The target was a Coenzyme Q-binding protein COQ10 START domain-containing protein from Chloroflexota.

Target sequence: MIAVSGSTHMTFHLPVSVADAFAFYSDMQRLIPYLPHIRLVKTHADNHLRVCYFAKELTAYDINIYCDILVETDPLEYAIRVMPHQVRPFIKPKAGIQAASTYGRYTSESLFFPDGNGTRLEYSLELSAELPEPWALKLIPDPVLNSIASHITNARIDEIAHQFIQQSAAAIPAWAANGKVLA

Starting minibinder sequence: MSDKKKKLKKIMKKIEKEIKRLEKKLKKAKDDEIAKPLKIVIKLLKGALDILEEMSKEEKKKKQ

Here is the predicted structure of the unmutated complex.
């Protein structure tokens, strides 16, 4: 098994009030299309989703990590937390010659603070999983494989965090003008 | 640092040697059932080598 892990923390400025920023980001399901490398697989219940982290790595290897997440909002502290909450059917780890799939833990935290006339967003994102080892890579010692996996995953996690906020924040003005409804 | 760097270089050389060995096998492959898996393995090993080279460059940068 290869230990897949990546995490990041980023600070953004949003040119809207804390209340509006918090309201905009509270509907995680509608924001999933702004997340690169993430797709919605299934909705279990309100705020309880199965998503899949997907990437093509090492030039030709498809990675799929399925994560069950629960989205919790705290309007008193202006916080949005995405936490692991696994449900059936469980994903069985599999490795083939060109692809692997497993289950993983996907977490995020969005904290909203006043910043002049706008908002400072503190955004954290973490992904971790145990991936079945491709037999083609068995000549590589496990600590080295884990380092390769972390290097790749950190790059993808940084990409997800940066692009998610940059692209979704661009939708806030239209959202505000349209009665605070995402299309 | 020379111990970590020596181990990494050793692993990278081992990967390069295996790539060359598999490329020779691929040249001799007669059908797709032999050639296809060889091409995939060669691609994966080259990808792993590229990542290790990238990580080695980043480690040099941190020391400067």
């Amino acid at each position: 098994m290869i230990a897949v892990s990546g995490s990041t923390h980023m600070t953004f400025h949003l040119p809207v009030s804390v209340a509006d920023a918090f309201a905009f980001y509270s509907d995680m399901q509608r924001l999933i299309p702004y997340l690169p490398h993430i797709r919605l697989v299934k909705t279990h219940a309100d705020n309880h989703l199965r998503v899949c982290y997907f990437a093509k790595e090492l030039t030709a290897y498809d990675i799929n990590i399925y994560c069950d997440i629960l989205v919790e909002t705290d309007p008193l502290e202006y916080a949005i937390r995405v936490m692991p909450h696994q449900v059936r059917p469980f994903i069985k780890p599999k490795a083939g010659i060109q692809a692997a799939s497993t289950y993983g833990r996907y977490t995020s935290e969005s904290l909203f603070f006043p910043d002049g006339n706008g908002t400072r967003l503190e955004y954290s994102l973490e992904l971790s999983a145990e991936l079945p080892e491709p037999w083609a890579l068995k000549l590589i010692p496990d600590p080295v494989l884990n380092s390769i996996a972390s290097h790749i995953t950190n790059a993808r996690i940084d990409e997800i965090a940066h692009q998610f906020i940059q692209q979704s924040a661009a939708a806030i003005p239209a959202w505000a003008a349209n009665g605070k409804v995402l299309a | 640092m020379s111990d970590k760097k020596k181990k990494l270089k050793k692993i990278m050389k081992k990967i390069e040697k295996e790539i060359k060995r598999l490329e020779k096998k691929l040249k001799k492959a007669k059908d797709d059932e032999i050639a296809k898996p060889l091409k995939i393995v060669i691609k994966l090993l080259k990808g792993a080598l590229d990542i290790l080279e990238e990580m080695s460059k980043e480690e040099k940068k941190k020391k400067q």

All structures and binding effects described here were predicted, and none was measured.

## Mutant 1: P37I

Relative to the starting design, the first parent sequence, P37I was predicted to bind less well. Proline and isoleucine at this position in the binder's second helix both only grazed target I97, so the contacts did not explain the decline. The substitution was dropped.

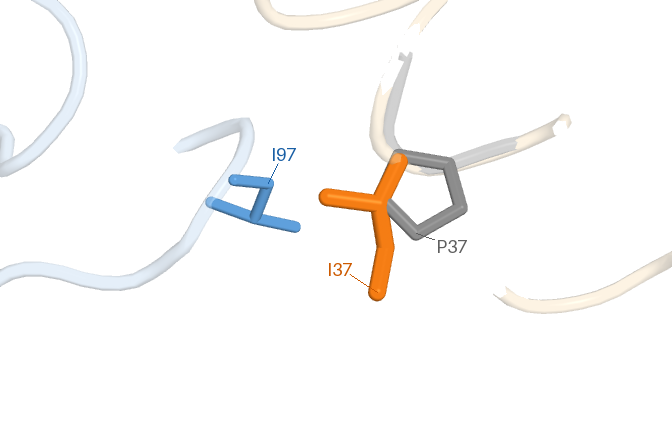
P37I beside target I97, with the old side chain in gray, the new one in orange and target residues in blue. The close-ups each come from a single predicted structure, whose polar contacts are dashed; the text follows the consensus of the predictions, so the two can differ.

## Mutant 2: L44M

Predicted binding improved after L44M. In the binder's second helix, leucine had rested against target Y61. Methionine kept that contact and also reached target L58, P134, A136 and L137, although binder I40 lost its packing with target I97. The longer, unbranched side chain probably fitted more fully among these hydrophobic residues. This mutant became the parent sequence.

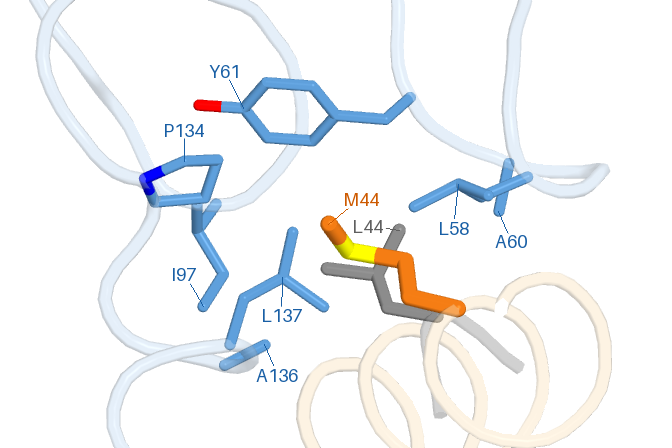
L44M among target L58, A60, Y61, I97, P134, A136 and L137.

## Mutant 3: K27A

K27A was a neutral substitution for predicted binding. Neither lysine nor alanine at this first-helix position made a lasting contact with the target, which likely explained why the charge was dispensable. The parent sequence was retained.

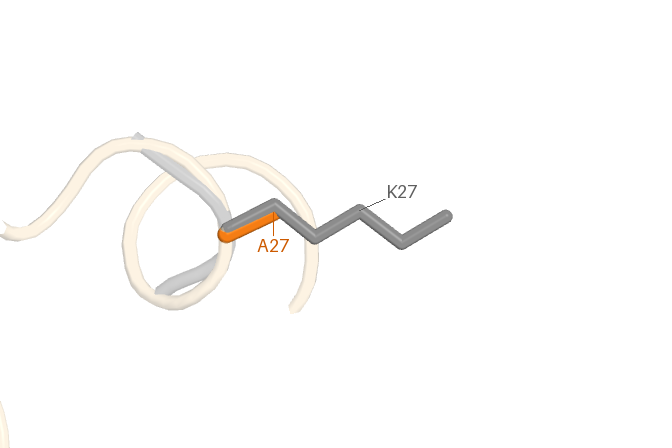
K27A, with no target residue near enough to be drawn.

## Mutant 4: L52E/E54M/E58K

Binding with L52E/E54M/E58K was predicted to worsen sharply. In the second helix, binder L52 had packed against target V144 and I148, which glutamate only brushed. M54 still lay against target H151 but lost the hydrogen bond made by E54, while position 58 remained at the edge of H151. A new contact between binder L8 and target V144 did not compensate.

Placing a charge beside hydrophobic residues and removing a hydrogen bond were both plausible costs, but they could not be separated. The mutant was discarded.

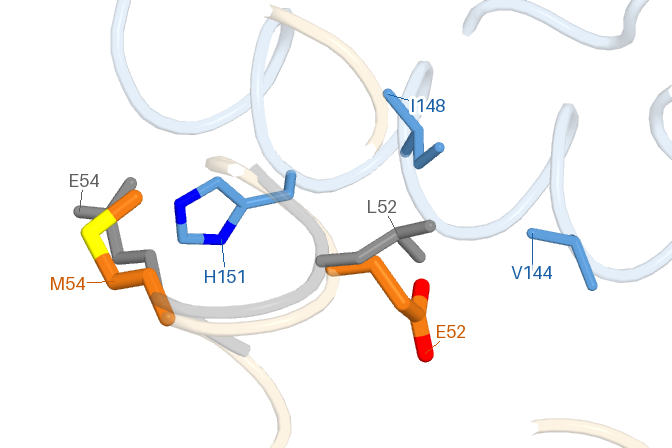
L52E and E54M near target V144, I148 and H151.

## Mutant 5: M44A/I51V/E54D

M44A/I51V/E54D appeared to hurt modelled binding severely. Alanine at binder position 44 touched only target L137, giving up L58, Y61, P134 and A136. V51 preserved the contacts of I51 with target I148, H151 and I152, whereas the shorter D54 lost the hydrogen bond and hardly reached H151. All three side chains had shrunk, and the lost packing at position 44 was a likely, though unisolated, contributor. None was kept.

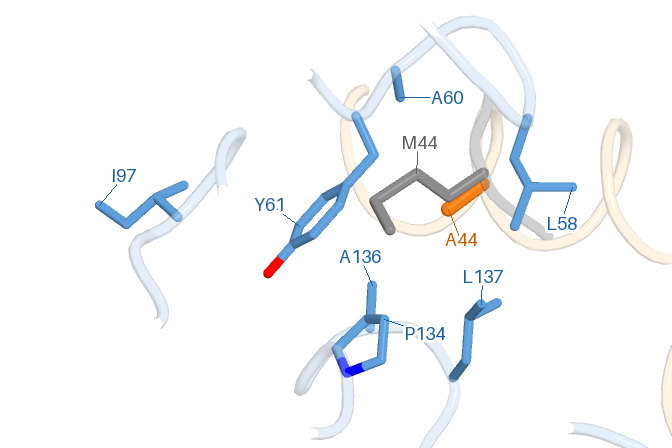
M44A among target L58, A60, Y61, I97, P134, A136 and L137.

## Mutant 6: I11L/E18Y/E58Q

Compared with the parent sequence, I11L/E18Y/E58Q was predicted to bind far less well. Beforehand, I11 and E18 in the binder's first helix had packed against target P141 and L139, respectively, and binder E58 had skimmed target H151. The mutant could not be placed reliably on the target, so there were no new contacts from which to assign a cause. It was set aside.

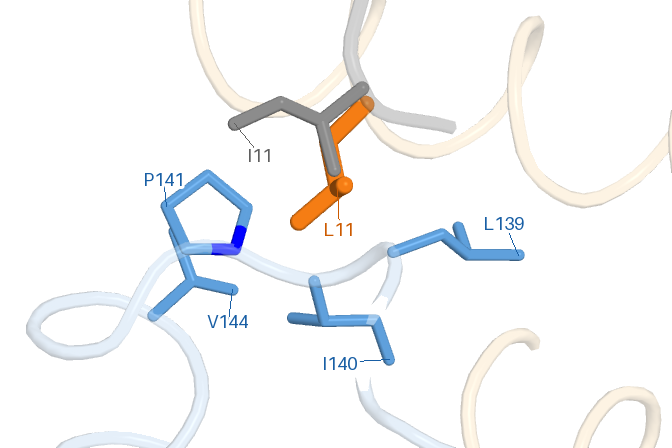
I11L, with the mutant laid onto the parent's pose, near target L139, I140, P141 and V144.

## Mutant 7: M55L

Predicted binding was essentially unchanged after M55L. Leucine in the binder's second helix packed against target S147 and H151, as methionine had. Either hydrophobic side chain apparently covered this part of the target helix adequately, and M55 was retained.

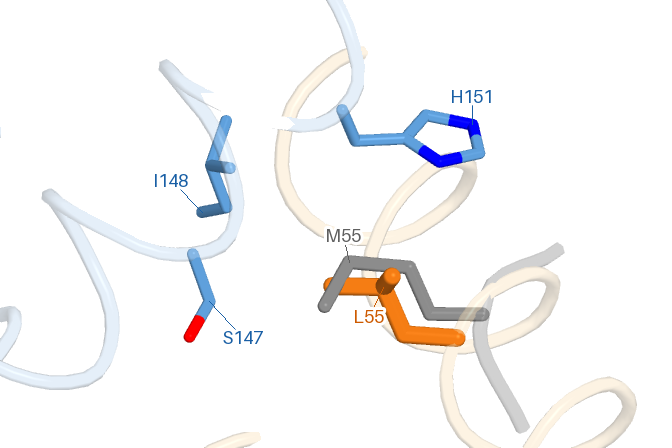
M55L beside target S147, I148 and H151.

## Mutant 8: I11T

I11T amounted to a neutral change in the predictions. Isoleucine in the first helix had rested on target P141, whereas threonine rested on target V144. Threonine is smaller and more polar but keeps a branched shape and a methyl group, and it seemed to trade one modest contact for another. The parent sequence stayed in place.

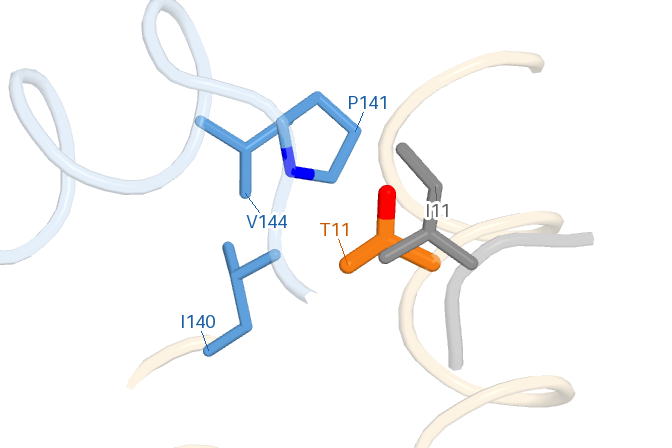
I11T near target I140, P141 and V144.

## Mutant 9: P37K

Computed binding held with P37K. Binder P37 had no persistent target contact in this parent, and lysine only grazed target I97, apparently too lightly to matter. The substitution was not adopted.

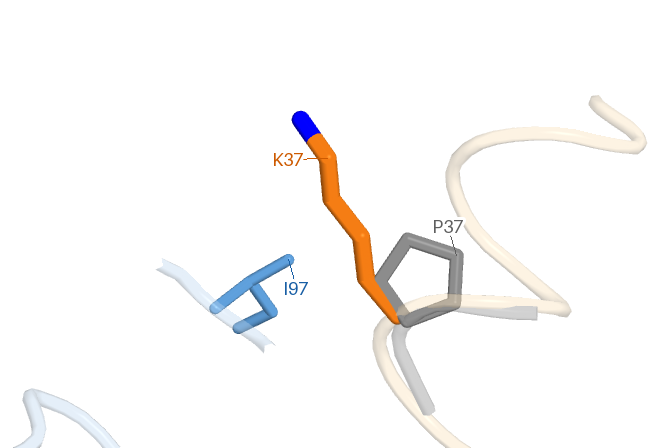
P37K beside target I97.

## Mutant 10: M44W

M44W appeared to damage predicted binding heavily. Binder M44 had nestled among target L58, Y61, P134, A136 and L137, but tryptophan yielded no dependable binding pose. Its large, rigid ring probably did not fit. Together with the gain over leucine, this suggested that the site favored flexible reach rather than bulk. M44 was kept.

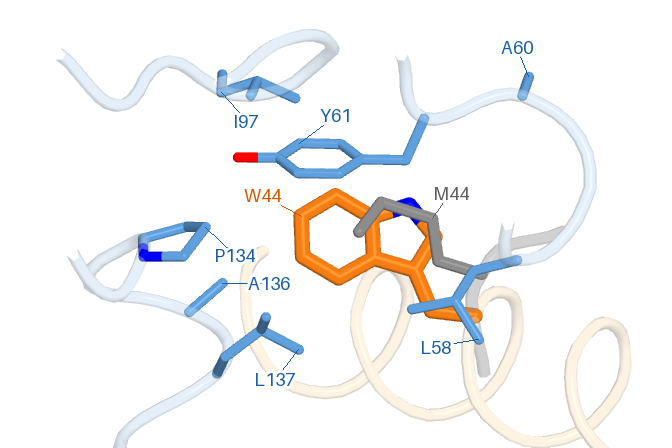
M44W among target L58, A60, Y61, I97, P134, A136 and L137.

## Mutant 11: K7L/L8V/I11T

Relative to the parent sequence, K7L/L8V/I11T was predicted to bind better. In the binder's first helix, neither K7 nor L8 had engaged the target consistently. L7 now packed against target P141, P143 and V144, while V8 brushed V144. T11 kept the P141 contact of I11 and added target I140 and V144.

The helix thus covered more of the nonpolar surface where a target loop runs into a helix. Since I11T alone had been neutral, the new leucine was a plausible source of the gain, but it was not tested separately. All three substitutions entered the parent sequence.

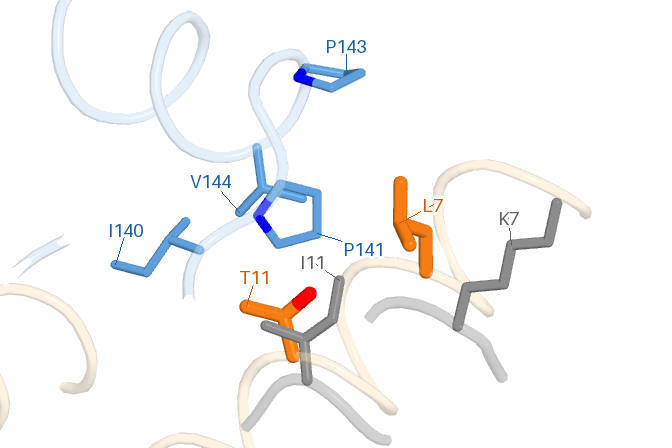
I11T and K7L against target I140, P141, P143 and V144.

## Mutant 12: I40V/G47S/L52I

Predicted binding fell steeply after I40V/G47S/L52I. In the second helix, V40 lost the contact of I40 with target Q98. S47 pressed against target L58, where glycine had only skirted L58 and T59, and I52 lay against target H151 instead of V144 and I148. Binder T11 also lost target I140, and binder L45 lost target L139.

These scattered losses suggested that the binder had shifted, perhaps because of added bulk at position 47 or altered branching at position 52. The mutant was dropped.

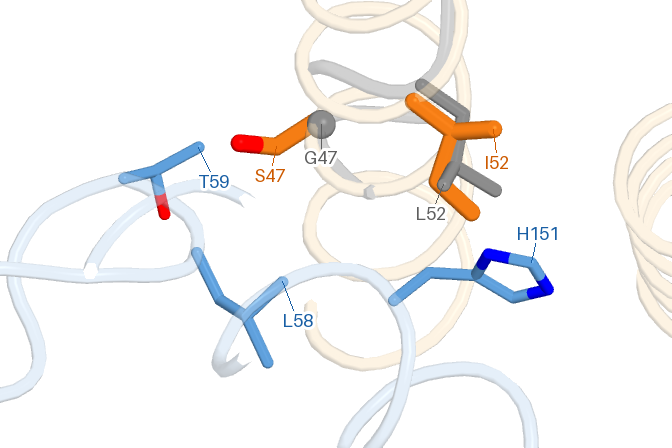
L52I and G47S near target L58, T59 and H151, with the old binder laid onto the new pose.

## Mutant 13: P37K

On the updated parent sequence, P37K was again neutral for predicted binding. Neither proline nor lysine held a contact with the target, consistent with a position outside the main interface. P37 was retained.

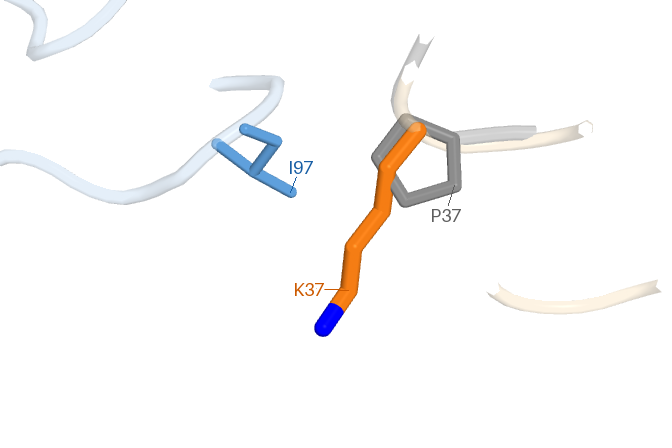
P37K near target I97.

## Mutant 14: K27A/A35S/E54I

Binding with K27A/A35S/E54I was predicted to hold. Binder positions 27 and 35 stayed clear of the target before and after. I54 gave up the hydrogen bond and packing that E54 had made with target H151, retaining only a glancing contact. That bond therefore seemed dispensable, which pointed toward the other substitutions in mutants 4 and 5 as the larger costs. The parent sequence was unchanged.

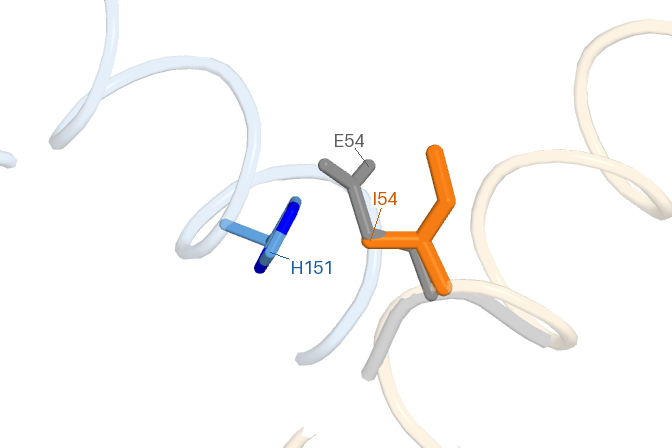
E54I beside target H151.

## Mutant 15: V41L/M44L/L52A

V41L/M44L/L52A appeared to weaken modelled binding greatly. Binder L41 packed against target W135 and A136, as valine had. L44 fell back to target Y61 alone, and A52 lost target V144 and I148, although binder M55 gained I148. Leucine at position 44 had already compared poorly with methionine, and shortening L52 probably compounded the loss by uncovering a second hydrophobic patch. The mutant was discarded.

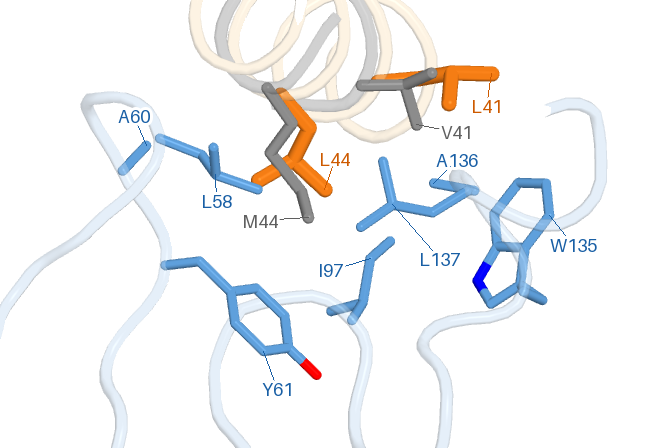
M44L and V41L among target L58, A60, Y61, I97, W135, A136 and L137.

## Mutant 16: I40V

Compared with the parent sequence, I40V was predicted to bind about equally well. Binder V40 maintained the packing of I40 against target Q98. This tolerance suggested that the decline in mutant 12 involved G47S, L52I or the combination of substitutions. I40 was kept.

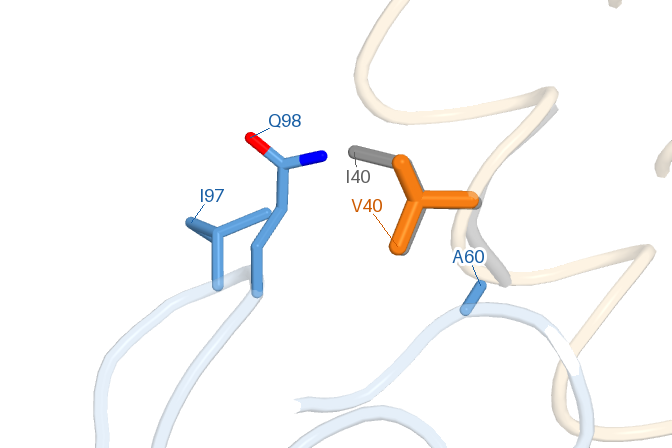
I40V near target A60, I97 and Q98.

## Mutant 17: A48Y/L52I/E54K

Predicted binding was greatly reduced after A48Y/L52I/E54K. In the parent's second helix, A48 had sat in light contact with target L58, I140 and I148, L52 had packed against target V144 and I148, and E54 had hydrogen-bonded to target H151. No reliable pose emerged for the mutant. Tyrosine may have been too large for the space around A48, but the other substitutions could not be excluded as causes. None was carried forward.

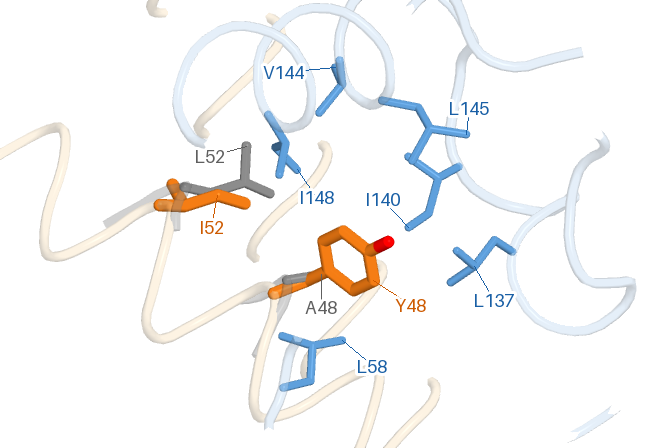
A48Y and L52I near target L58, L137, I140, V144, L145 and I148.

## Mutant 18: V8Y

V8Y proved a neutral substitution in the predictions. Tyrosine in the first helix packed against target V144, which valine had only brushed, and binder M55 gained target I148. However, binder L7 lost target P141, so the gains and loss may have cancelled. V8 was retained.

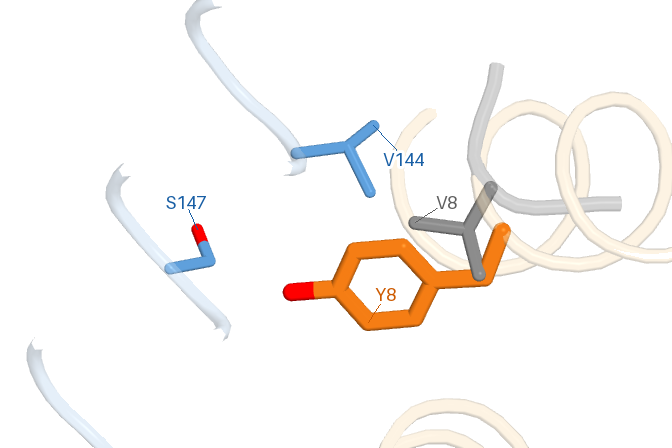
V8Y near target V144 and S147.

## Final design

The best design overall was mutant 11, carrying K7L/L8V/I11T/L44M. It was predicted to bind far better than the starting design, with a confidently modelled interface.

Final sequence: MSDKKKLVKKTMKKIEKEIKRLEKKLKKAKDDEIAKPLKIVIKMLKGALDILEEMSKEEKKKKQ

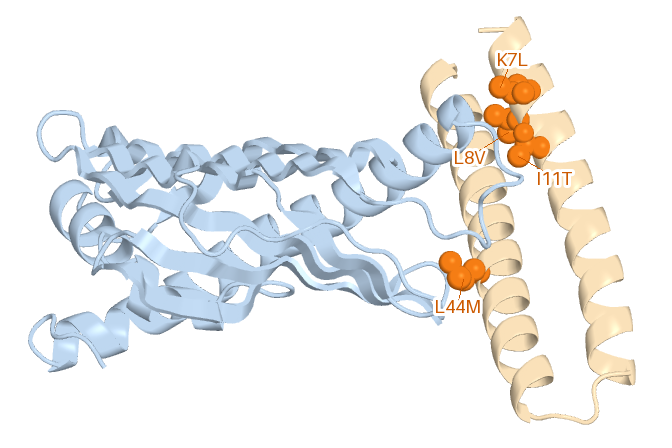
The final complex, with the target in pale blue, the binder in pale orange and side chains that differ from the start as orange spheres.

## What the predictions favored

The predictions favored close hydrophobic packing from both binder helices. The clearest preference was for a long, flexible methionine at position 44, among target L58, Y61, P134, A136 and L137. Binder I51 and L52 covered target V144, I148, H151 and I152, while V41 and L45 met the target loop at W135, A136 and L139. In the first helix, L7 and T11, favored together with V8, covered target I140, P141, P143 and V144, with I15 and E18 resting on the same loop.

Hydrogen bonds joined binder K4 to target S147, K14 to the backbone of target L139, and E54 to target H151. The first two were untested, and the last appeared optional. The binder also tolerated V8Y, K27A, A35S, P37K, I40V and M55L, with no predicted gain.

The predictions argued against leucine or tryptophan at position 44 and isoleucine at position 37. Alanine at 44, larger residues at G47 or A48, and glutamate, isoleucine or alanine in place of L52 occurred only in combined mutants, but each of those fared far worse. The favored binder therefore kept methionine at 44, small residues at 47 and 48, and leucine at 52.